# A nanobody against a CAP domain from Joostella

The surface this nanobody covers lies on a CAP domain-containing protein from Joostella. It is formed mainly by two helical stretches, one bearing serine and lysine side chains, the other mixing glutamates with nonpolar residues and a tyrosine. All structures and outcomes here are computed, so every statement about binding is a prediction from a modeled interface.

Target sequence: MKSYLYFLSLMLFLSVVSCGNDNIEDEMQQEELTIAVNEGLEQQVIQEVNKFRVSKGLNALAYSEDAYQYAEAQTHYMIRTGSLNHDSFDERASSLSKSTNAIKVAENVAKGYTTAKDVVEGWILSEGHYINLVGSYSHTAVSVAQNSEGVLYYTQIFIKDQIK

Starting nanobody: QVQLQESGGGLVQPGGSLRLSCAASGSISGFLELGWYRQPPGKQREWVATILRNGGTVYADSVKGRFAISRDNAKNTVYLQMNDLKPEDTAVYYCNAYLSESQSWGQGTQVTVSS

The predicted pose of the binder on its target:
């Protein structure tokens, strides 16, 4: 009876440790779920900003894949440095202007909010962020990522196409 | 629902001034923002100026330095002082009060700047 119990305990322990494929698969599935939630928040922030803009009689902003690349880089940069900032914004704006012919570029950042509604309301209450929410723009992108502690960081880039 | 009524519009020559008023039927002190929008002839409505609950003011580039938004909470009134008016300022001007997903609009007042 004791030997059987030790054998069962050892088999369960070895099975948990030896079945690394199940642990690896679980970690990969959790990572995929985290990515999907972050991508859902990216969409929801754009939707909340557009709901606010349309309610004010302003144009909805279209998605920009080009702006997304720079928003993503800025979000990950802020996670690495652990602070909100606009470091190298002039370089991002210049590069976007060249690749998209944008004539105007702006940027909003945030951290610590857990819903799209709350981050957008936070921007509404801030002078520097509010002006971008109601500004004369045509396209936008949002990047959301979390740091190792689960804190969410947000970057939204706004661009205006060449005036026609 | 707070009701808003604009007044103070009219015909003015370029370089002139007007002061718009927006009277509210109830308290304005609790709104996240109070603002002015305008619709030029044949164009989409555009943002002009906002005063936030904390007292901060923000302006569209086209009016910065010429327009000033203010409020009087005791009178439940929002003001837009418009100086150095230009023909492109011709529009119907609307007052807006916003609290989260709830907002009120006035019916508008016409401003015409004629050269």
């Amino acid at each position: 009876m004791k030997s059987y119990l030790y054998f069962l305990s050892l088999m369960l322990f070895l099975s948990v440790v030896s079945c690394g494929n199940d642990n690896i698969e679980d970690e990969m599935q959790q990572e995929e779920l985290t990515i999907a939630v972050n991508e859902g928040l990216e969409q929801q922030v754009i939707q909340e900003v557009n709901k606010f803009r349309v309610s004010k009689g302003l144009n909805a902003l279209a998605y920009s894949e080009d702006a997304y690349q720079y928003a993503e880089a800025q979000t990950h940069y802020m996670i690495r440095t652990g602070s909100l900032n606009h470091d190298s914004f002039d370089e991002r704006a210049s590069s976007l202007s060249k690749s998209t012919n944008a004539i105007k570029v702006a940027e909003n950042v945030a951290k610590g909010y857990t819903t799209a509604k709350d981050v957008v309301e936070g921007w509404i209450l801030s002078e520097g962020h509010y002006i971008n929410l109601v500004g004369s723009y045509s396209h936008t992108a949002v990047s959301v990522a979390q740091n190792s502690e689960g804190v969410l960081y947000y970057t939204q880039i706004f661009i205006k196409d060449q005036i026609k | 629902q707070v009701q808003l009524q604009e007044s103070g519009g009219g015909l003015v020559q370029p370089g002139g001034s007007l002061r718009l008023s927006c009277a509210a039927s109830g308290s304005i002190s609790g709104f996240l923002e109070l603002g002015w929008y305008r619709q030029p002839p044949g164009k989409q409505r555009e943002w002009v100026a906002t005063i936030l609950r904390n007292g901060g003011t923000v302006y569209a580039d086209s009016v910065k330095g010429r327009f000033a938004i203010s409020r009087d909470n005791a009178k439940n009134t929002v003001y837009l002082q418009m100086n150095d008016l230009k023909p492109e300022d011709t529009a119907v001007y609307y007052c807006n009060a916003y609290l989260s997903e709830s907002q009120s609009w006035g019916q508008g007042t016409q401003v015409t700047v004629s050269s």

Residues are numbered sequentially along each chain, without an antibody numbering scheme. Those of the target are always labeled as such, and the rest belong to the binder.

At the start, CDR2 and framework W47 gather around target Y130, while CDR3 lies against target S55 and K56. In CDR1, E33 links the two regions. Each candidate is built on, and compared with, the best design so far.

## CDR2 and the CDR3 edge

The first candidate, N54F/Q103K, leaves predicted affinity about the same. In CDR2, F54 rests against target L125, which asparagine only grazed. In CDR3, K103 gives up glutamine's hydrogen bonds to target S55 and finds no lasting partner. Gain and loss may cancel, and the starting design stays.

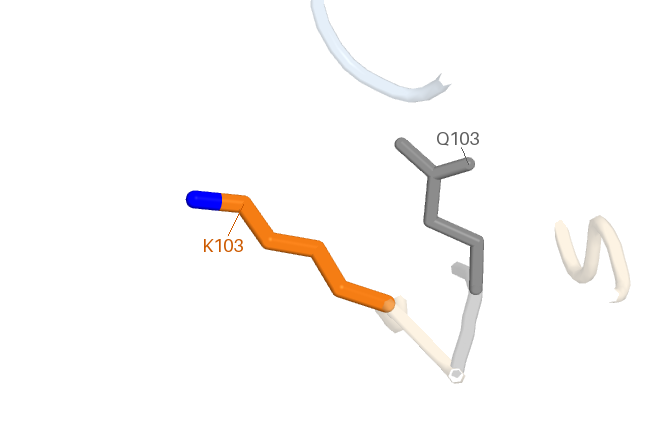
Q103K, with the old binder laid onto the new pose and no target residue near enough to draw; close-ups show old side chains in gray, new ones in orange and target residues in blue. In every panel, a dashed line is a polar contact in that particular model; the text goes by what most predictions agree on, which may be fewer bonds.

E33K/L52F is computed to be strongly unfavorable. E33 forms a salt bridge with target K56 and a hydrogen bond to target Y130, while L52 in CDR2 lies against target E127 and Y130. Charge reversal could repel the lysine and a ring could crowd the site, but no reliable pose emerges to test either idea.

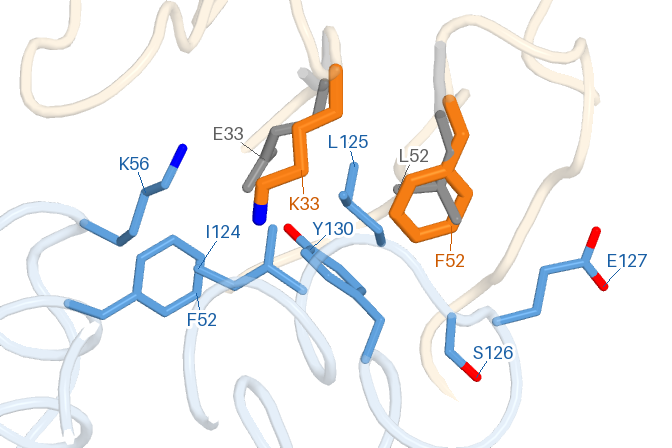
E33K/L52F laid onto the earlier pose, near target K56, E127 and Y130.

With L52V/R53M/T57Q, predicted binding is weaker. The model cannot place this CDR2 variant with confidence. R53 and T57 only brush the target, so shortening L52 is a plausible cause, though not an isolated one.

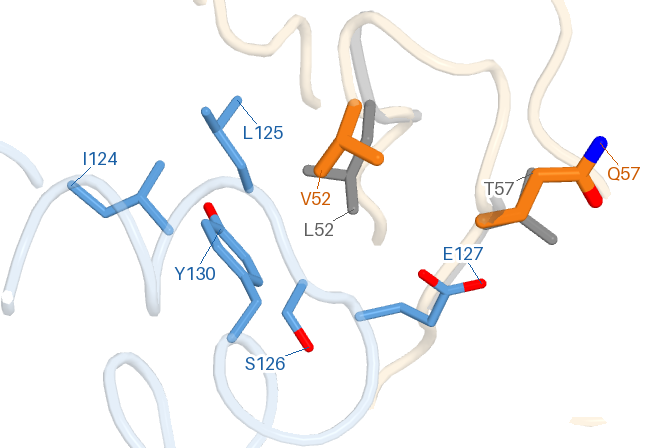
L52V and T57Q near target L125, E127 and Y130.

For V58P/S102D/Q103E, predicted affinity increases. P58 in CDR2 retains valine's contacts with target E127 and Y130 and reaches target I131. E103 still hydrogen-bonds to target S55, and its negative charge adds a salt bridge with target K56. Position 102 has no steady partner before or after. Either new interaction could help, and all three mutations are carried forward.

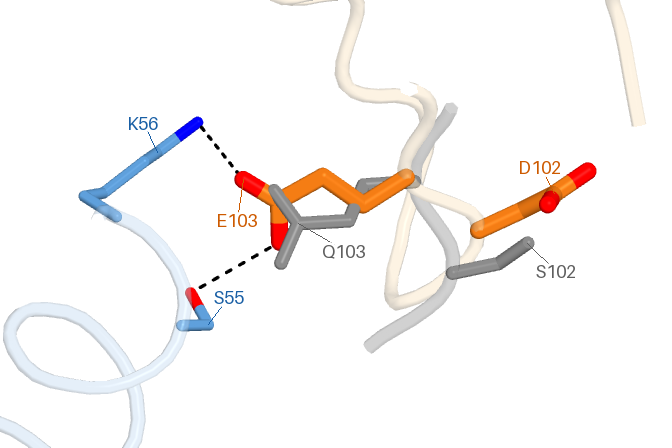
Q103E and S102D beside target S55 and K56.

L52E is predicted to diminish binding sharply. No dependable pose remains. The mutation replaces a nonpolar contact with a carboxylate near target E127, so charge repulsion and the cost of shedding water are likely penalties.

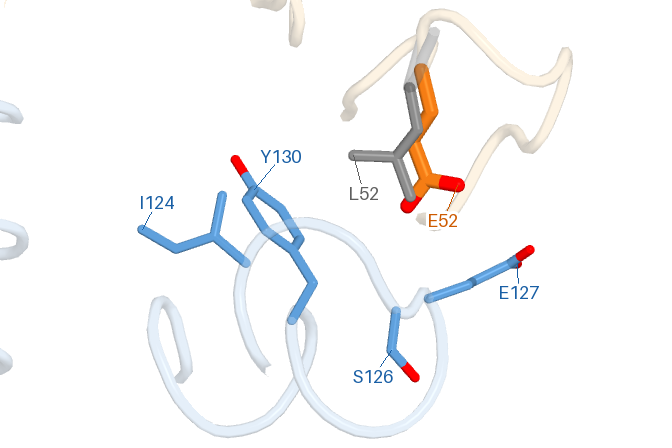
L52E laid onto the earlier pose, near target I124, E127 and Y130.

T57K/E103Y is predicted to be helpful. K57 hydrogen-bonds to target E127 through its backbone, so the lysine's charge need not be the cause. Y103 leans on target S55 but loses the salt bridge. Elsewhere, L32 gains contact with target I124 and L52 with target L125, suggesting a small shift in seating. This becomes the best design so far.

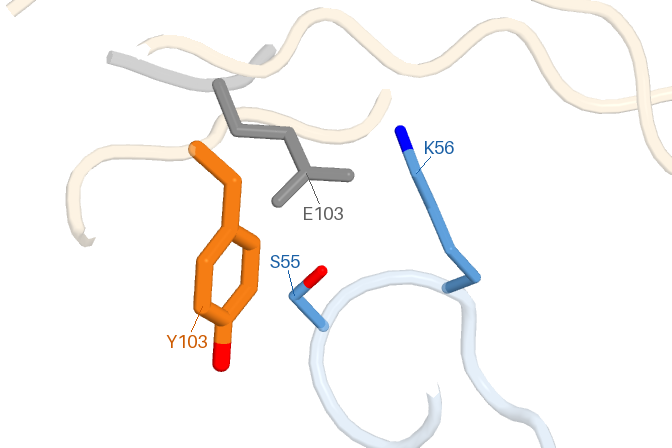
E103Y beside target S55 and K56.

## The helix bearing target L125 and Y130

Predicted affinity decreases with L32D. Leucine in CDR1 lies against target E121, I124 and L125, whereas aspartate makes no lasting contact. L52 and N54 also lose their hold on target L125. A short acid probably suits neither the nonpolar patch nor the neighboring glutamate.

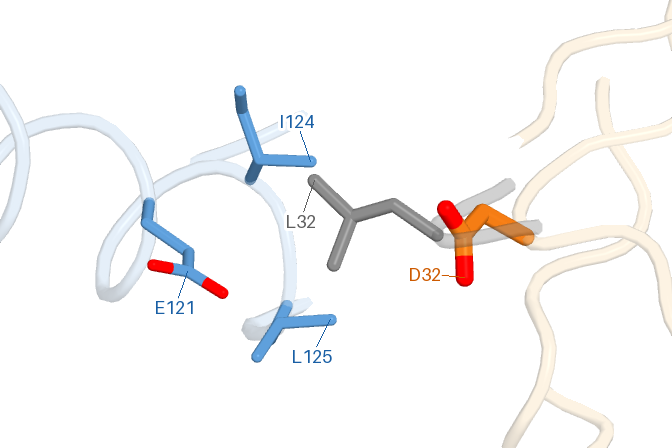
L32D near target E121, I124 and L125.

L52P/Y59I/N96H is predicted to be very harmful. Where leucine spans target I124, L125 and Y130, proline reaches only target L125. In CDR3, H96 still touches target K56 but lacks asparagine's hydrogen bond to it. Position 59 makes no steady contact either way. Both losses could contribute.

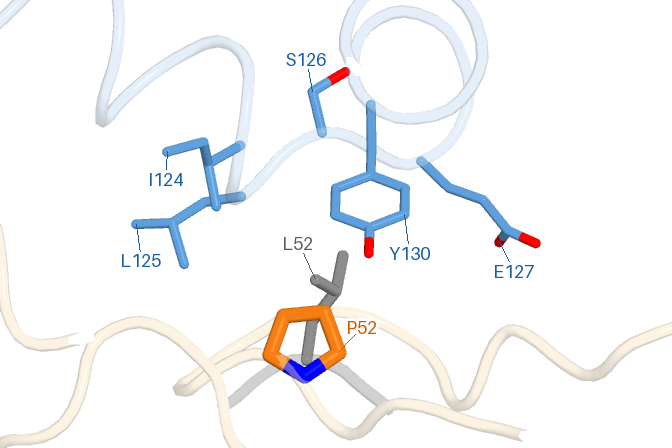
L52P beside target I124, L125 and Y130.

With L32I/R53K/P58R, predicted binding is much weaker. I32 no longer reaches target L125, and R58 lies against target E127 and Y130 as proline did. K53 gains a salt bridge with target E121, but L52 leaves target Y130, and the hydrogen bonds from K57 and S100 disappear. The new charge pair apparently cannot offset a poorer fit.

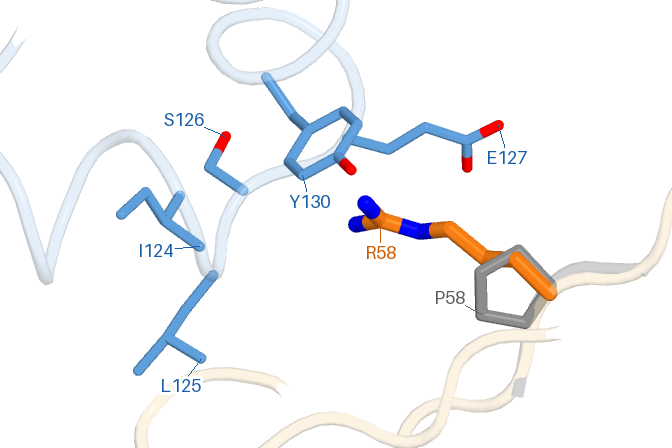
P58R near target E127 and Y130, with the old binder laid onto the new pose.

T50L is computed to be strongly unfavorable. T50 in CDR2 both touches and hydrogen-bonds to target Y130. Leucine is larger and has no hydroxyl, either of which might explain why the model finds no convincing pose.

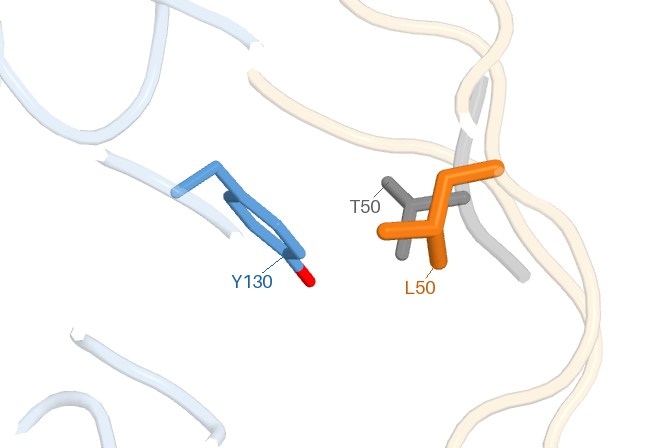
T50L beside target Y130.

Predicted affinity decreases steeply for T50N/N54R/S100L, and the pose is uncertain. The replaced residues all make hydrogen bonds: T50 to target Y130, N54 to the backbone of target L125, and S100 to target E121. Asparagine is polar but may not reproduce threonine's geometry; the other mutations could also be responsible.

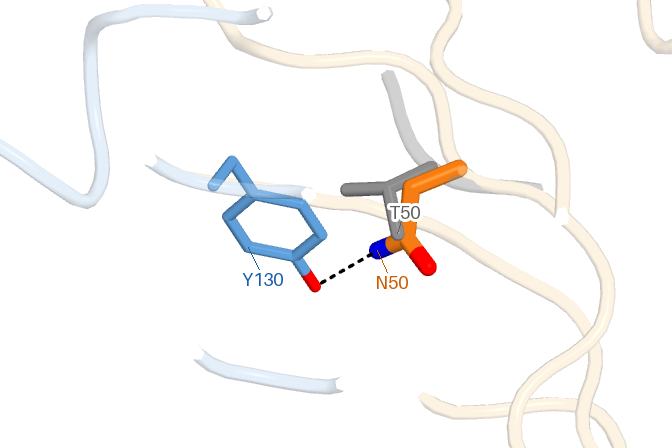
T50N beside target Y130.

## The CDR loops across both helices

P58R/Y98M/S100D is predicted to diminish binding greatly. It removes the proline beside target Y130 and the CDR3 ring that covers target F52, S55 and K56. It also puts an acid where serine bonded to target E121. Repulsion is possible, but without a trustworthy pose the cause stays open.

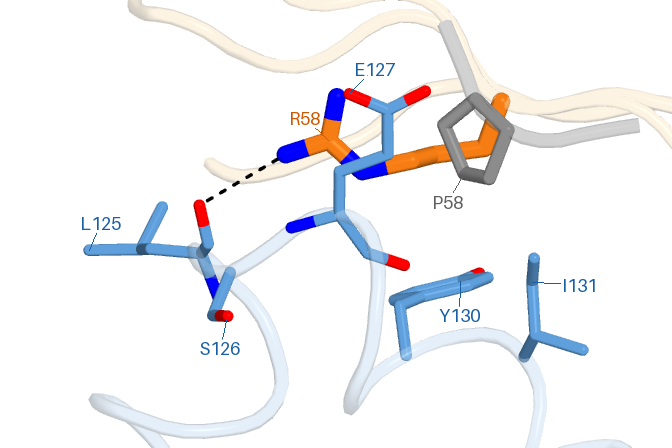
P58R near target E127, Y130 and I131.

E33W/L52A/Y98N is predicted to be severely harmful. Tryptophan cannot preserve the salt bridge with target K56, while alanine and asparagine offer less surface than the residues they replace. The model settles on no clear arrangement, and the effects cannot be separated.

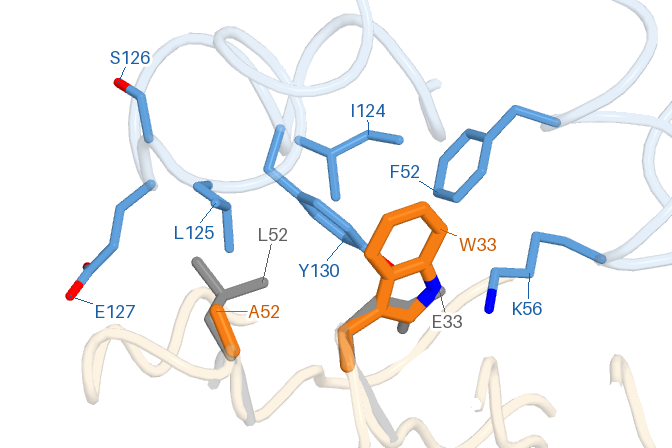
E33W and L52A laid onto the earlier pose, near target K56, I124 and Y130.

For L32F/T50Y/L52F, predicted binding is far weaker. Aromatic rings replace smaller side chains that already meet target I124, L125 and Y130. Crowding is a reasonable inference, although no reliable pose confirms it.

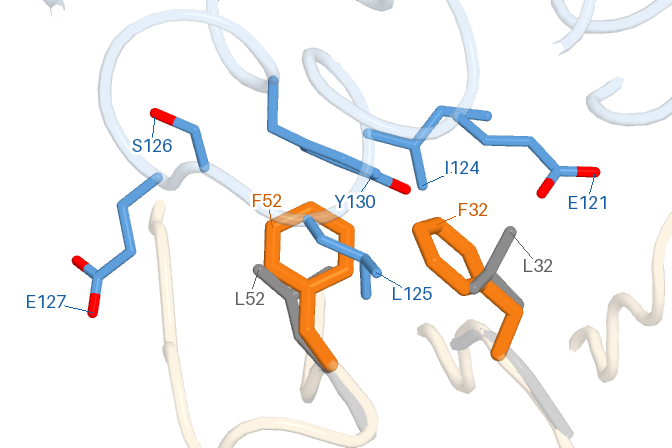
L52F and L32F laid onto the earlier pose, near target I124, L125 and Y130.

## The surface around target K56

Y98Q is predicted to boost binding. Glutamine keeps tyrosine's contact with target F52 and exchanges packing on target S55 and K56 for a hydrogen bond to the lysine. Salt bridges also appear between R53 and target E121 and between E101 and target K117, while S100 loses its hydrogen bond. A long, flexible polar side chain seems to suit this charged neighborhood, and Q98 is retained.

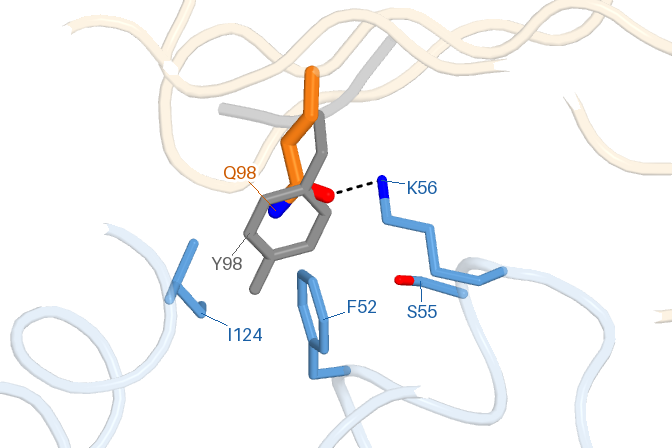
Y98Q beside target F52, S55 and K56.

G56S/Q98R/Y103E is computed to be favorable. S56 in CDR2 rests against target E127, which glycine scarcely reached. R98 forms a salt bridge with target E121, although it sits near the like-charged target K56. E103 restores the salt bridge with that lysine and the hydrogen bond to target S55, perhaps easing the repulsion. No mutation can take sole credit, and together they give the best design so far.

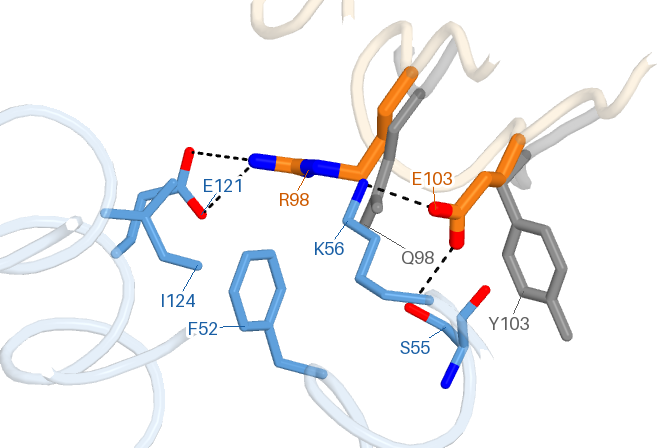
Q98R and Y103E among target S55, K56 and E121.

## The flanks of the interface

With P58Q, predicted affinity decreases markedly. Proline lies against target E127, Y130 and I131, while the glutamine variant has no credible pose. This position may need a compact nonpolar residue, and proline's backbone constraint may help too.

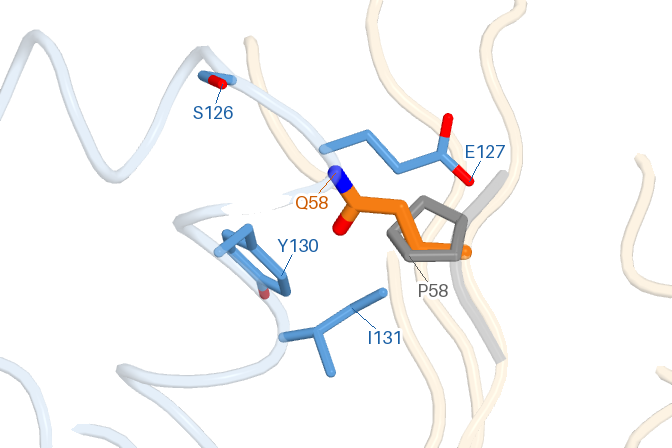
P58Q laid onto the earlier pose, near target E127, Y130 and I131.

E101S/E103Q is predicted to be harmless, but brings no clear gain. S101 abandons the salt bridge with target K117. Q103 replaces the one with target K56 by a hydrogen bond and still bonds to target S55. These charge pairs seem dispensable, perhaps because water competes for them. The mutations are not kept.

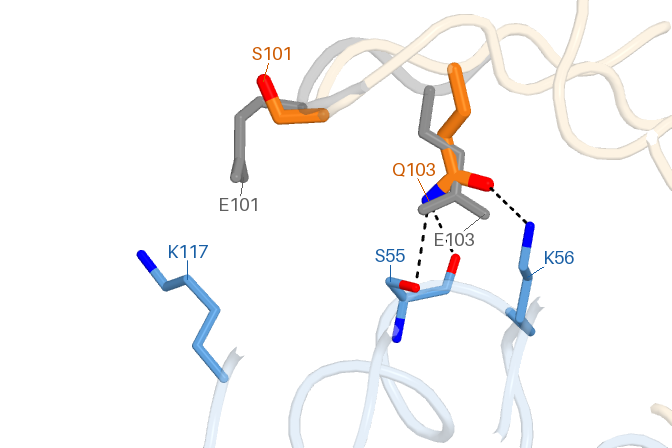
E103Q and E101S near target S55, K56 and K117.

## What this target wants from a binder

The best design overall carries G56S/T57K/V58P/Y98R/S102D/Q103E relative to the start. Its predicted binding is far stronger, and its interface is modeled with confidence.

Final nanobody: QVQLQESGGGLVQPGGSLRLSCAASGSISGFLELGWYRQPPGKQREWVATILRNGSKPYADSVKGRFAISRDNAKNTVYLQMNDLKPEDTAVYYCNARLSEDESWGQGTQVTVSS

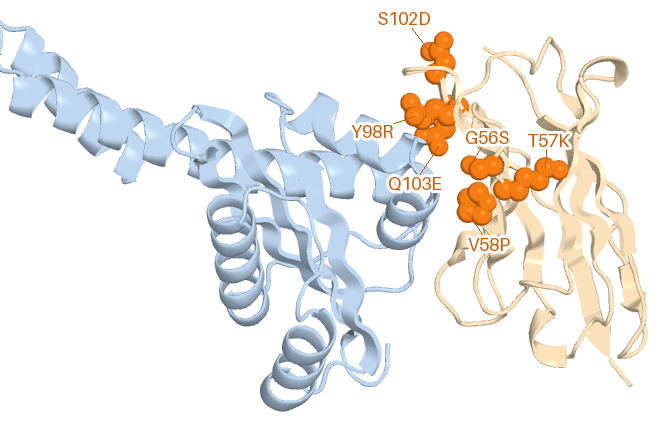
The final complex, with the target in pale blue, the binder in pale orange and side chains that differ from the start as orange spheres.

The predictions favor a close fit around target Y130: a small hydroxyl-bearing threonine at 50, leucine at 52 and compact proline at 58. W47 covers target Y130, I131 and V134, though it was never varied. They also favor keeping E33, which links target Y130 to K56, although it was only replaced alongside other mutations.

Around target S55, K56 and E121, the predictions favor polar partners: asparagine at 96, and glutamine or arginine at 98, with Y37 and W105 packing alongside. Positions 101 and 103 appear more tolerant, and the glutamates there can be exchanged together for neutral polar residues.

The clearest changes to avoid are an acid at 32 or 52, leucine at 50 and glutamine at 58, each computed to be unfavorable on its own. Other replacements at 50 and 52, and arginine at 58, fare poorly in combinations. Overall, the predictions favor preserving the fit against the target's tyrosine-bearing helix and tuning the polar contacts around it.